Designing a minibinder for a Bacteroidales single-stranded DNA-binding protein

The target is a single-stranded DNA-binding protein from Bacteroidales.

Target sequence: MNKVMLIGNVGQDPEIRYVDQGVAVARVRLATTERGYTLQNGTQVPDHTDWHNVILWRRLAEIVEKYVHKGDKLYIEGRIRYTSYDDKQGQRRYMTEIWADNMELLTPKSSTNAQVAPEPVAEQPQVDSKTDEDLPF

Starting binder sequence: SLEAEMAELRREMKETLRQGGLPSARQVNRFLDLYEALAPGMSEEAEEEAMELMSEVYDQADAEERRRRAQ

Predicted complex (target, then binder):
């Protein structure tokens, strides 16, 4: 089994490319942050952020192009792949890519109501979606 | 079989990439369709090969776009 699940924030506007002008692909830099804490002896451990390269194809890429911007919060589900390449200085570099199978937009709209109900308000600009619940995301 | 079609398509797309070209939108769409259909039972090796191919396609598309922007 090869499965990755991430919740994080988009670090820069996504990079969008088209193959043969017909198939969209997106690259998203996703930041996951582990909260810092204070040890019993008073030592502070700072927040820790990891950066992930997420690759999305077709419909997922089109959603990214239209709705996803720097700072947005995403749920990403996919598979991990390890690759290597030679950089401009001739050094062998290794990178990790997440091939997304699913994505959910978690950025709240400018309201506290995010569910679809008679009067929901959500974290996304959608023509017809709303929520009647308070927003503990 | 769908597995045989996927394998043949992968070979064709890899040859295009090796020659410095970019697979067609039709090939990419079909390959992704086959991947989605076969993924539940796909071996780890076949899955890695699919991801490698698609990473190479992305890299080629990115390289072409960067060249286009430099003009």
């Amino acid at each position: 089994m090869n499965k990755v699940m991430l919740i994080g924030n988009v670090g820069q506007d996504p990079e969008i490319r088209y193959v043969d002008q017909g198939v969209a692909v997106a690259r998203v830099r996703l930041a996951t942050t582990e909260r810092g804490y204070t040890l019993q002896n008073g030592t502070q451990v700072p927040d820790h952020t990891d950066w992930h390269n997420v690759i999305l194809w077709r419909r997922l890429a089109e959603i990214v192009e239209k709705y996803v911007h720097k700072g947005d919060k995403l749920y990403i589900e996919g598979r991990i792949r390890y690759t290597s390449y030679d950089d401009k200085q001739g050094q062998r570099r290794y990178m990790t890519e997440i091939w997304a199978d699913n994505m959910e937009l978690l950025t709240p709209k400018s309201s506290t109501n995010a569910q679809v109900a008679p009067e929901p308000v959500a974290e996304q600009p959608q023509v017809d979606s709303k929520t009647d619940e308070d927003l503990p995301f | 079989s769908l597995e045989a079609e996927m394998a043949e398509l992968r070979r064709e797309m890899k040859e295009t990439l090796r020659q410095g070209g970019l697979p067609s939108a039709r090939q990419v769409n079909r390959f992704l369709d086959l991947y989605e259909a076969l993924a539940p039972g796909m071996s780890e090796e076949a899955e890695e090969e699919a991801m490698e191919l698609m990473s190479e396609v992305y890299d080629q598309a990115d390289a072409e776009e960067r060249r286009r922007r430099a003009q």

All structures and binding outcomes here are computed predictions, and none has been checked by experiment.

With substitutions E48S, M54G and Y58W, the binder's predicted affinity rises. Binder Y58, in helix 3, hydrogen-bonds to target E15 and lies against V25, R27 and W57. Tryptophan gives up that bond but spreads across target E15, R17, V25, A26 and R27, a strand surface that plausibly suits a broad ring. G54 largely withdraws from target W57 and W99, while binder F31 and Y35 now reach W99. S48 makes only faint contact. The credit cannot be divided, and all three substitutions enter the parent sequence, the design on which new variants are built.

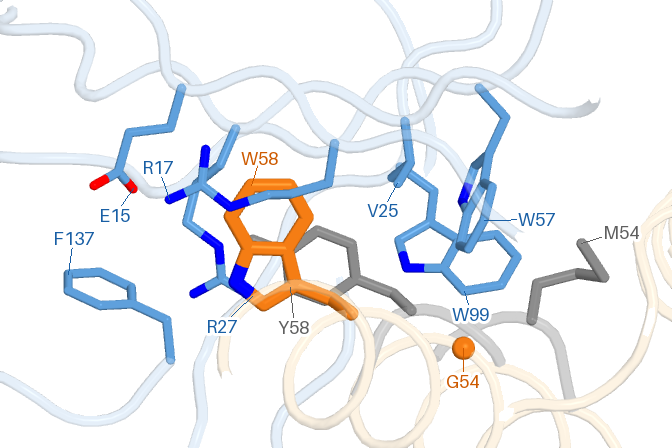
Y58W and M54G near target E15, R17, V25, R27, W57 and W99, with old side chains gray, new ones orange and target residues blue. These views use one predicted model apiece and draw its polar contacts as dashes; the text goes by what most predictions agree on, which may be fewer bonds.

Carrying P23V, M51H, S55H and E65Y, the binder is predicted to interact more strongly than the parent sequence. In helix 3, H51 keeps methionine's contacts with target R81 and W99 and adds T83. H55 trades serine's hydrogen bond to target E97 for one to R27 and also meets M95. Y65 rests against target R17 as glutamate did, and the binder's loop residue 23 remains peripheral. The histidines may help by combining flat surfaces with polar atoms. This variant becomes the parent sequence.

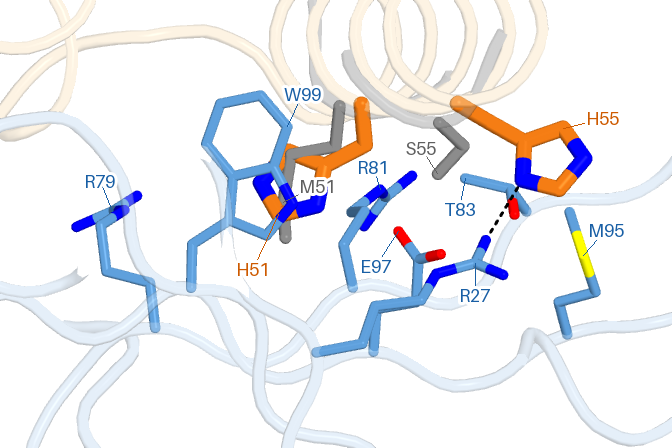
M51H and S55H with target R27, R81, T83, M95, E97 and W99.

Variant S24T, N29E, A39V behaves in the model much like the parent sequence, which is retained. In helix 2, E29 replaces a backbone hydrogen bond to target R58 with a salt bridge and touches target V23. V39 stays against target R79 but loses its backbone bond, while T24 still only grazes the target. Gains and losses may simply cancel.

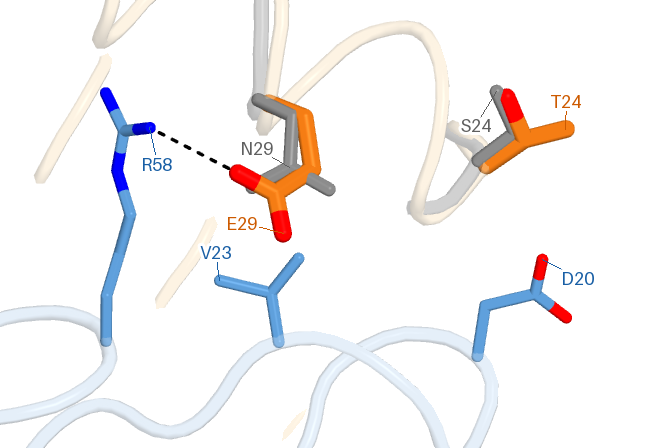
N29E and S24T beside target D20, V23 and R58.

For A25T, A50F and G54W, predicted affinity falls sharply, and the variant is discarded. Binder T25 keeps alanine's backbone bond to target D20 and adds a hydrogen bond to the V19 backbone. F50 presses on target W99, and W54 reaches W57, E97 and W99, which glycine scarcely or never touched. However, binder F31, A39 and E44 lose their contacts with target W99, R79 and R81, respectively. The added bulk may displace the helices.

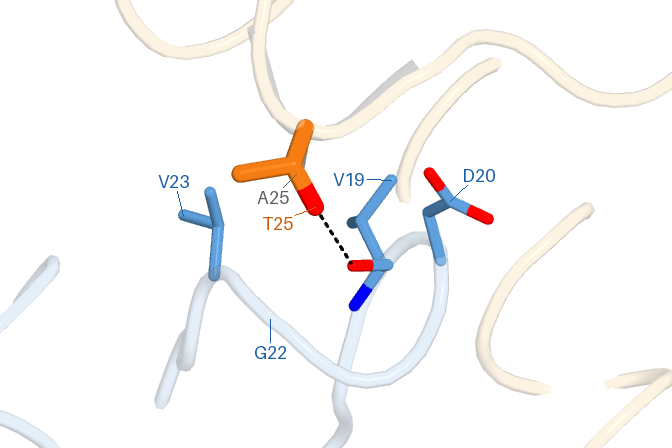
A25T beside target V19, D20, G22 and V23.

With E44A, W58Y, Q60Y and Y65A, the modelled interaction is weaker than that of the parent sequence, which stays in place. Binder Y58 regains its hydrogen bond to target E15 but no longer covers A26. A65 nearly lets go of target R17, and residue 44 loses its backbone bond to R81. Y60 makes a new contact with target V19, apparently too little to offset the reduced aromatic cover around R17.

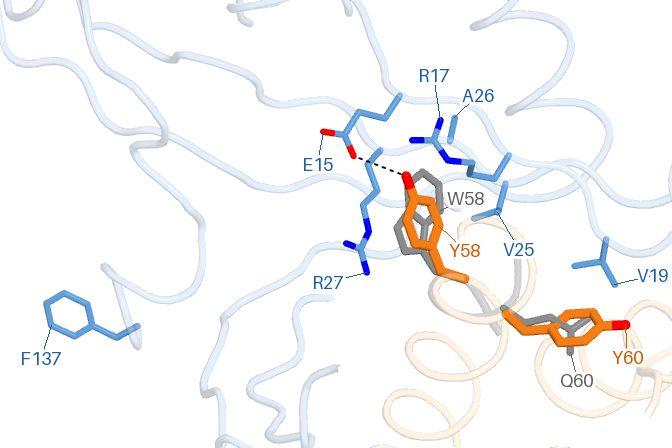
W58Y and Q60Y with target E15, R17, V19, V25, A26 and R27.

Variant A25F, N29R, Y35W, E47H is predicted to be a severely compromised binder and is dropped. It has no reliable placement, so explanations rest on the parent's contacts. Phenylalanine may crowd the target's D20–G22 turn, and binder R29 would bring a positive charge toward target R58. Target R79 also stands to lose its hydrogen bond from binder Y35 and its salt bridge from E47.

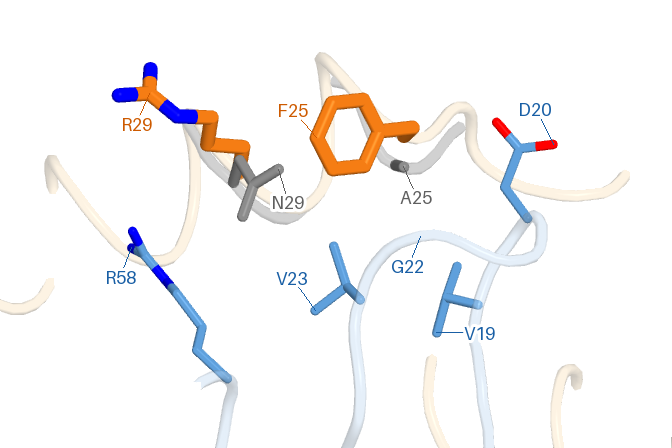
A25F and N29R laid onto the parent's pose, near target D20, G22, V23 and R58.

Substitutions A39G, A50F and E52D lower the predicted affinity and are not kept. Binder A39 lies against target R79 and bonds to it through the backbone, whereas G39 hardly reaches it. Glycine may also loosen helix 2. F50 and D52 remain marginal to the interface, so the lost R79 contact is the most visible explanation, though an unproven one.

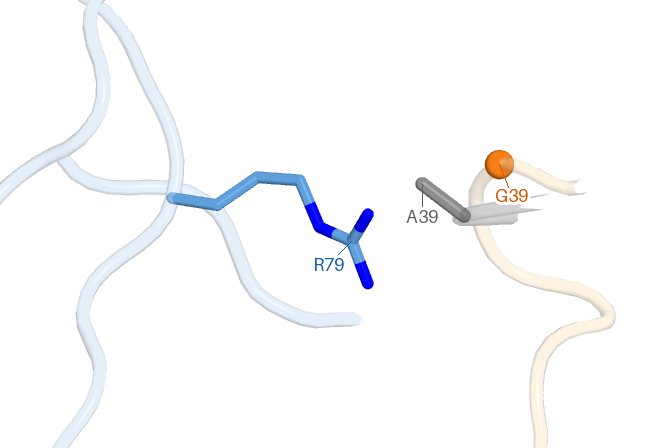
A39G beside target R79.

Carrying A25N, A39D, S48I and A61W, the binder is expected to interact far more weakly than the parent sequence, and is set aside without a dependable pose. Every substitution enlarges a small residue: binder 25 beside target D20 and G22, 39 beside R79, 48 near R81 to T83, and 61 near R17 to V19. Aspartate could in principle pair with R79, but crowding may outweigh any such attraction.

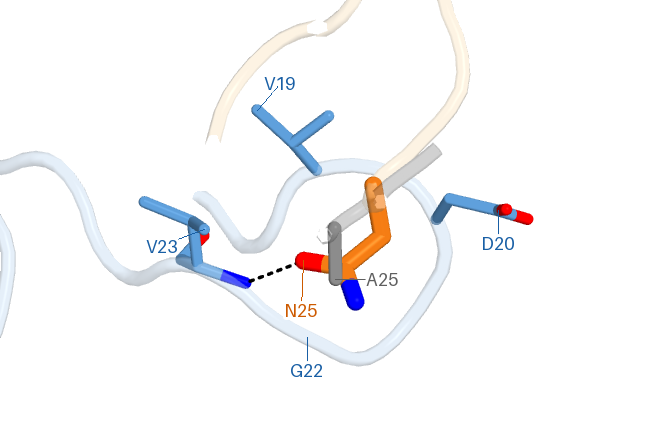
A25N with target V19, D20, G22 and V23.

Variant V28L, Y35V, E47D is modelled as a poorer binder and is not adopted. L28 meets the same hydrophobic patch as valine, formed by target V19, V23 and W57. V35 loses tyrosine's hydrogen bond to target R79 and most of its contact with W99, while the shorter D47 pairs with R81 instead of R79. Binder F31 and E44 also lose their contacts. Together these changes suggest that reaching R79 and W99 matters.

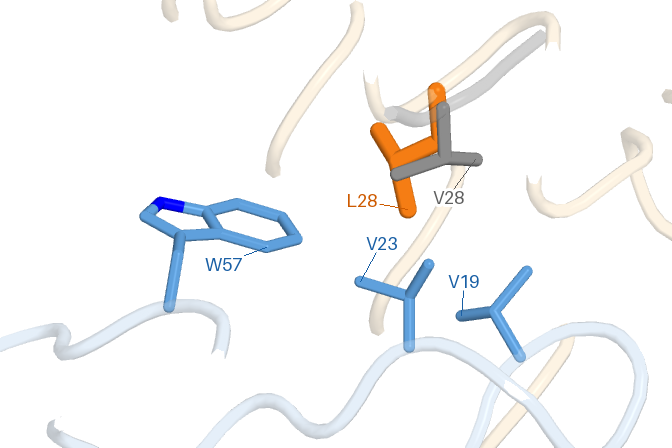
V28L against target V19, V23 and W57.

With V28Y, N29Y, D33Q and E47Y, predicted affinity drops steeply, no trustworthy complex emerges, and the parent sequence stands. The variant removes the acids that bridge binder 33 to target R58 and binder 47 to R79. It also puts large rings at 28 and 29, where compact residues met the target's hydrophobic patch and R58. Either lost charge pairing or crowding could be responsible.

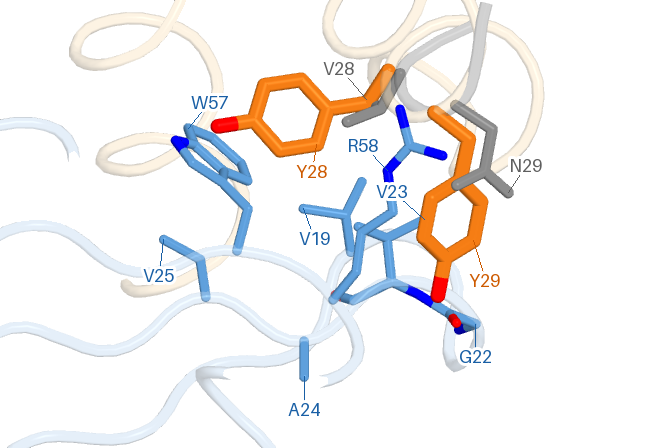
N29Y and V28Y laid onto the parent's pose, near target V19, V23, W57 and R58.

Bearing V28R, E47L and H51N, the binder has a much weaker predicted interaction than the parent sequence and is rejected. Its position on the target is uncertain. Arginine at 28 would push a charge into the hydrophobic patch, and leucine at 47 cannot form a salt bridge with target R79. Asparagine offers less surface than histidine to target R81, T83 and W99.

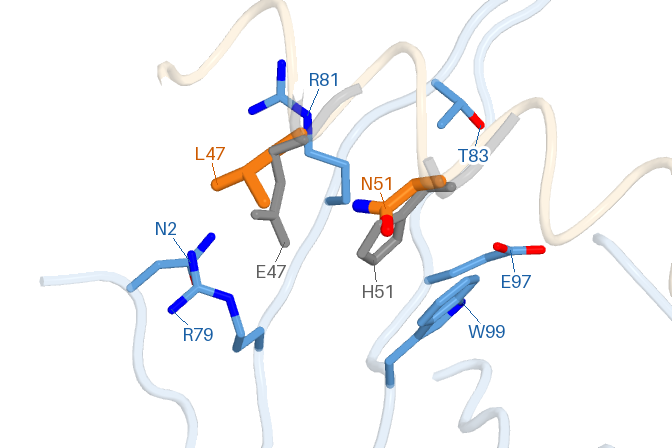
H51N and E47L laid onto the parent's pose, near target R79, R81, T83 and W99.

Variant S24L, L32V, W58R is computed to be a far poorer binder, lacks a credible pose, and is not carried forward. At binder 58, a positive side chain replaces the broad ring beside target R17 and R27, which may repel it. V32 shortens the leucine that reaches target W57 and R58. Binder S24 has so little contact that the effect of replacing it is hard to judge.

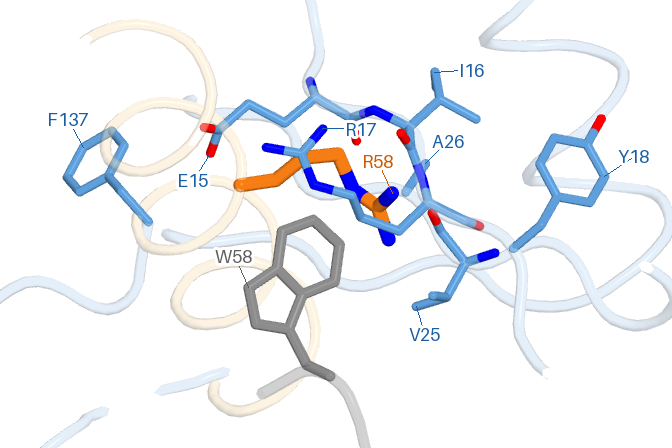
W58R laid onto the parent's pose, near target E15, R17, V25 and A26.

For A25W, L32M, A61G and Y65H, predicted affinity is greatly reduced, and the variant, which cannot be placed with confidence, is abandoned. Tryptophan is probably too large for alanine's niche against target D20 and G22. The other substitutions alter the binder's contact with target W57 and R58 at position 32, and with R17 at 61 and 65, so they may share the blame.

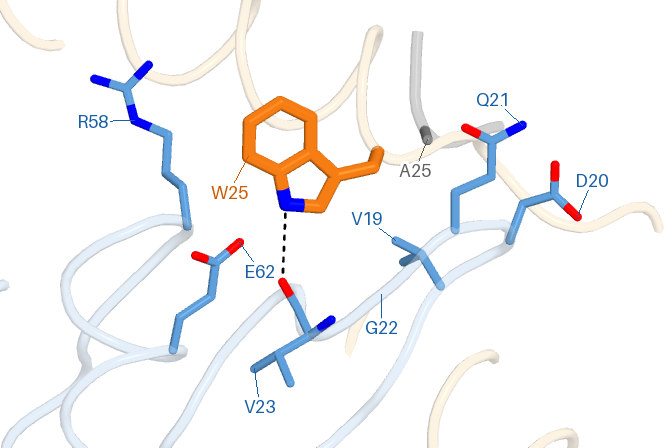
A25W near target V19, D20, G22, V23 and R58.

Carrying N29E, E44A and V57I, the binder roughly matches the parent sequence in predicted strength and does not replace it. E29 again forms a salt bridge with target R58. Binder I57 touches target W57 just as valine does. A44 here keeps the bond to target R81, which runs through the binder's backbone and so need not depend on glutamate.

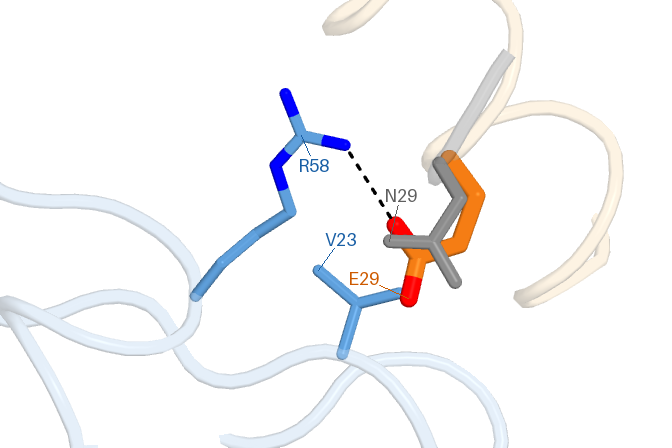
N29E with target V23 and R58.

Variant K14M, N29E, H51K behaves as an equivalent binder in the model, leaving the parent sequence unchanged. Binder residue 14, in helix 1, stays clear of the target, and E29 pairs with target R58 as before. K51 brings a like charge near target R81, and binder E44 loses its bond there. Yet lysine still spans target R81, T83 and W99, suggesting that reach matters more than a ring at this position.

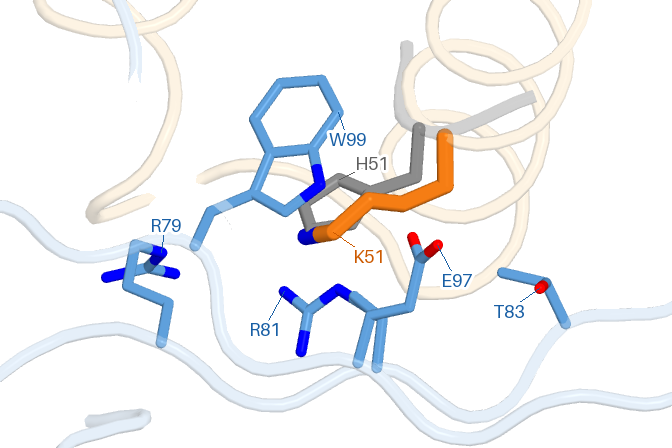
H51K with target R81, T83 and W99.

Substitutions V28Y, E44D and H51L send the predicted affinity far down, yield no convincing pose, and are discarded. Tyrosine again replaces the compact valine facing target V19, V23 and W57, this time with both acids at binder 33 and 47 intact, which supports crowding as a cause. Still, D44 and L51 alter the surface facing target R81 and could contribute.

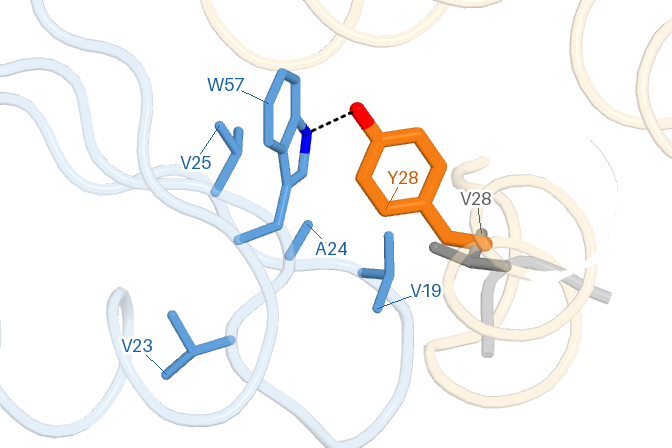
V28Y near target V19, V23 and W57.

With N29L, H51D, H55Q and W58Q, the computed interaction is far weaker than that of the parent sequence, which is kept. No reliable arrangement is found. Helix 3 loses the rings that cover the target's strands at W99, M95, R27 and R17, and the smaller polar replacements probably cannot supply that surface. L29 also puts a nonpolar side chain beside target R58.

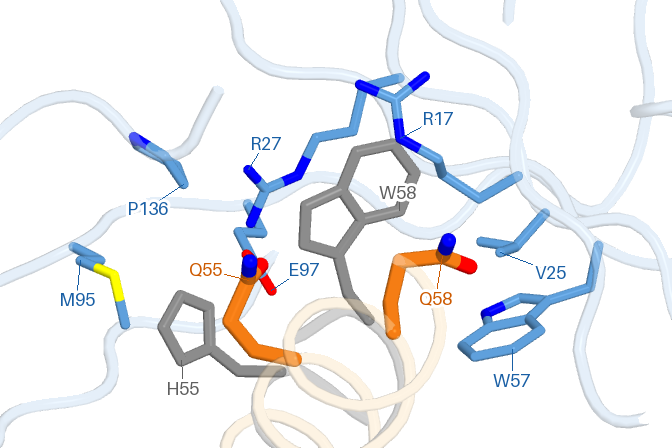
W58Q and H55Q laid onto the parent's pose, near target R17, V25, R27, M95 and E97.

Variant A25R, H51A, G54K, Y65R is predicted to be a badly compromised binder and is not retained. Binder R25 and K54 gain salt bridges to target D20 and E97, respectively. But A51 gives up target R81 and W99, and R65 places a positive charge beside R17. As in the G54W variant, binder F31, A39 and E44 lose their contacts, hinting that filling these small positions shifts the whole interface.

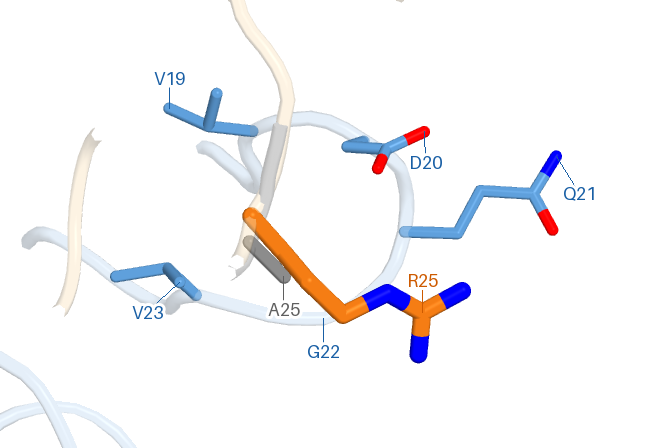
A25R with target V19, D20, G22 and V23.

The best design overall carries P23V, E48S, M51H, M54G, S55H, Y58W and E65Y. It has a confidently modelled interface and is predicted to bind far better than the starting design.

Final binder sequence: SLEAEMAELRREMKETLRQGGLVSARQVNRFLDLYEALAPGMSEEAESEAHELGHEVWDQADAEYRRRRAQ

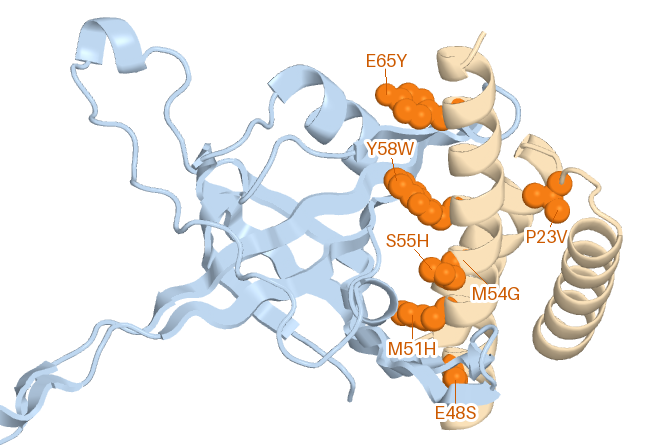
The final complex, with the target pale blue, the binder pale orange and side chains that differ from the start as orange spheres.

The predictions favor a binder whose helices 2 and 3 cover the target's strands and complement its arginines, although no substitution was tested alone. In helix 3, they favor tryptophan at 58 across target E15, R17 and V25 to R27, tyrosine at 65 against R17, and histidine at 55 beside R27 and M95. Binder 51 suits a side chain that spans target R81, T83 and W99, such as histidine or lysine. In helix 2, valine at 28 and leucine at 32 meet the hydrophobic surface around target W57, while F31 and Y35 cover W99, with Y35 also bonding to R79.

The favored design pairs binder D33 with target R58, E47 with R79 and D62 with R17. Position 29 accepts asparagine or glutamate, and alanine at 25 and glycine at 54 appear to allow a close approach. The predictions argue against enlarging those two small residues, placing tyrosine or arginine at 28, shrinking 35 or 39, replacing the acid at 47, or putting arginine at 29, 58 or 65, beside the target's own arginines. New contacts seem worthwhile only when the rest of the interface stays seated.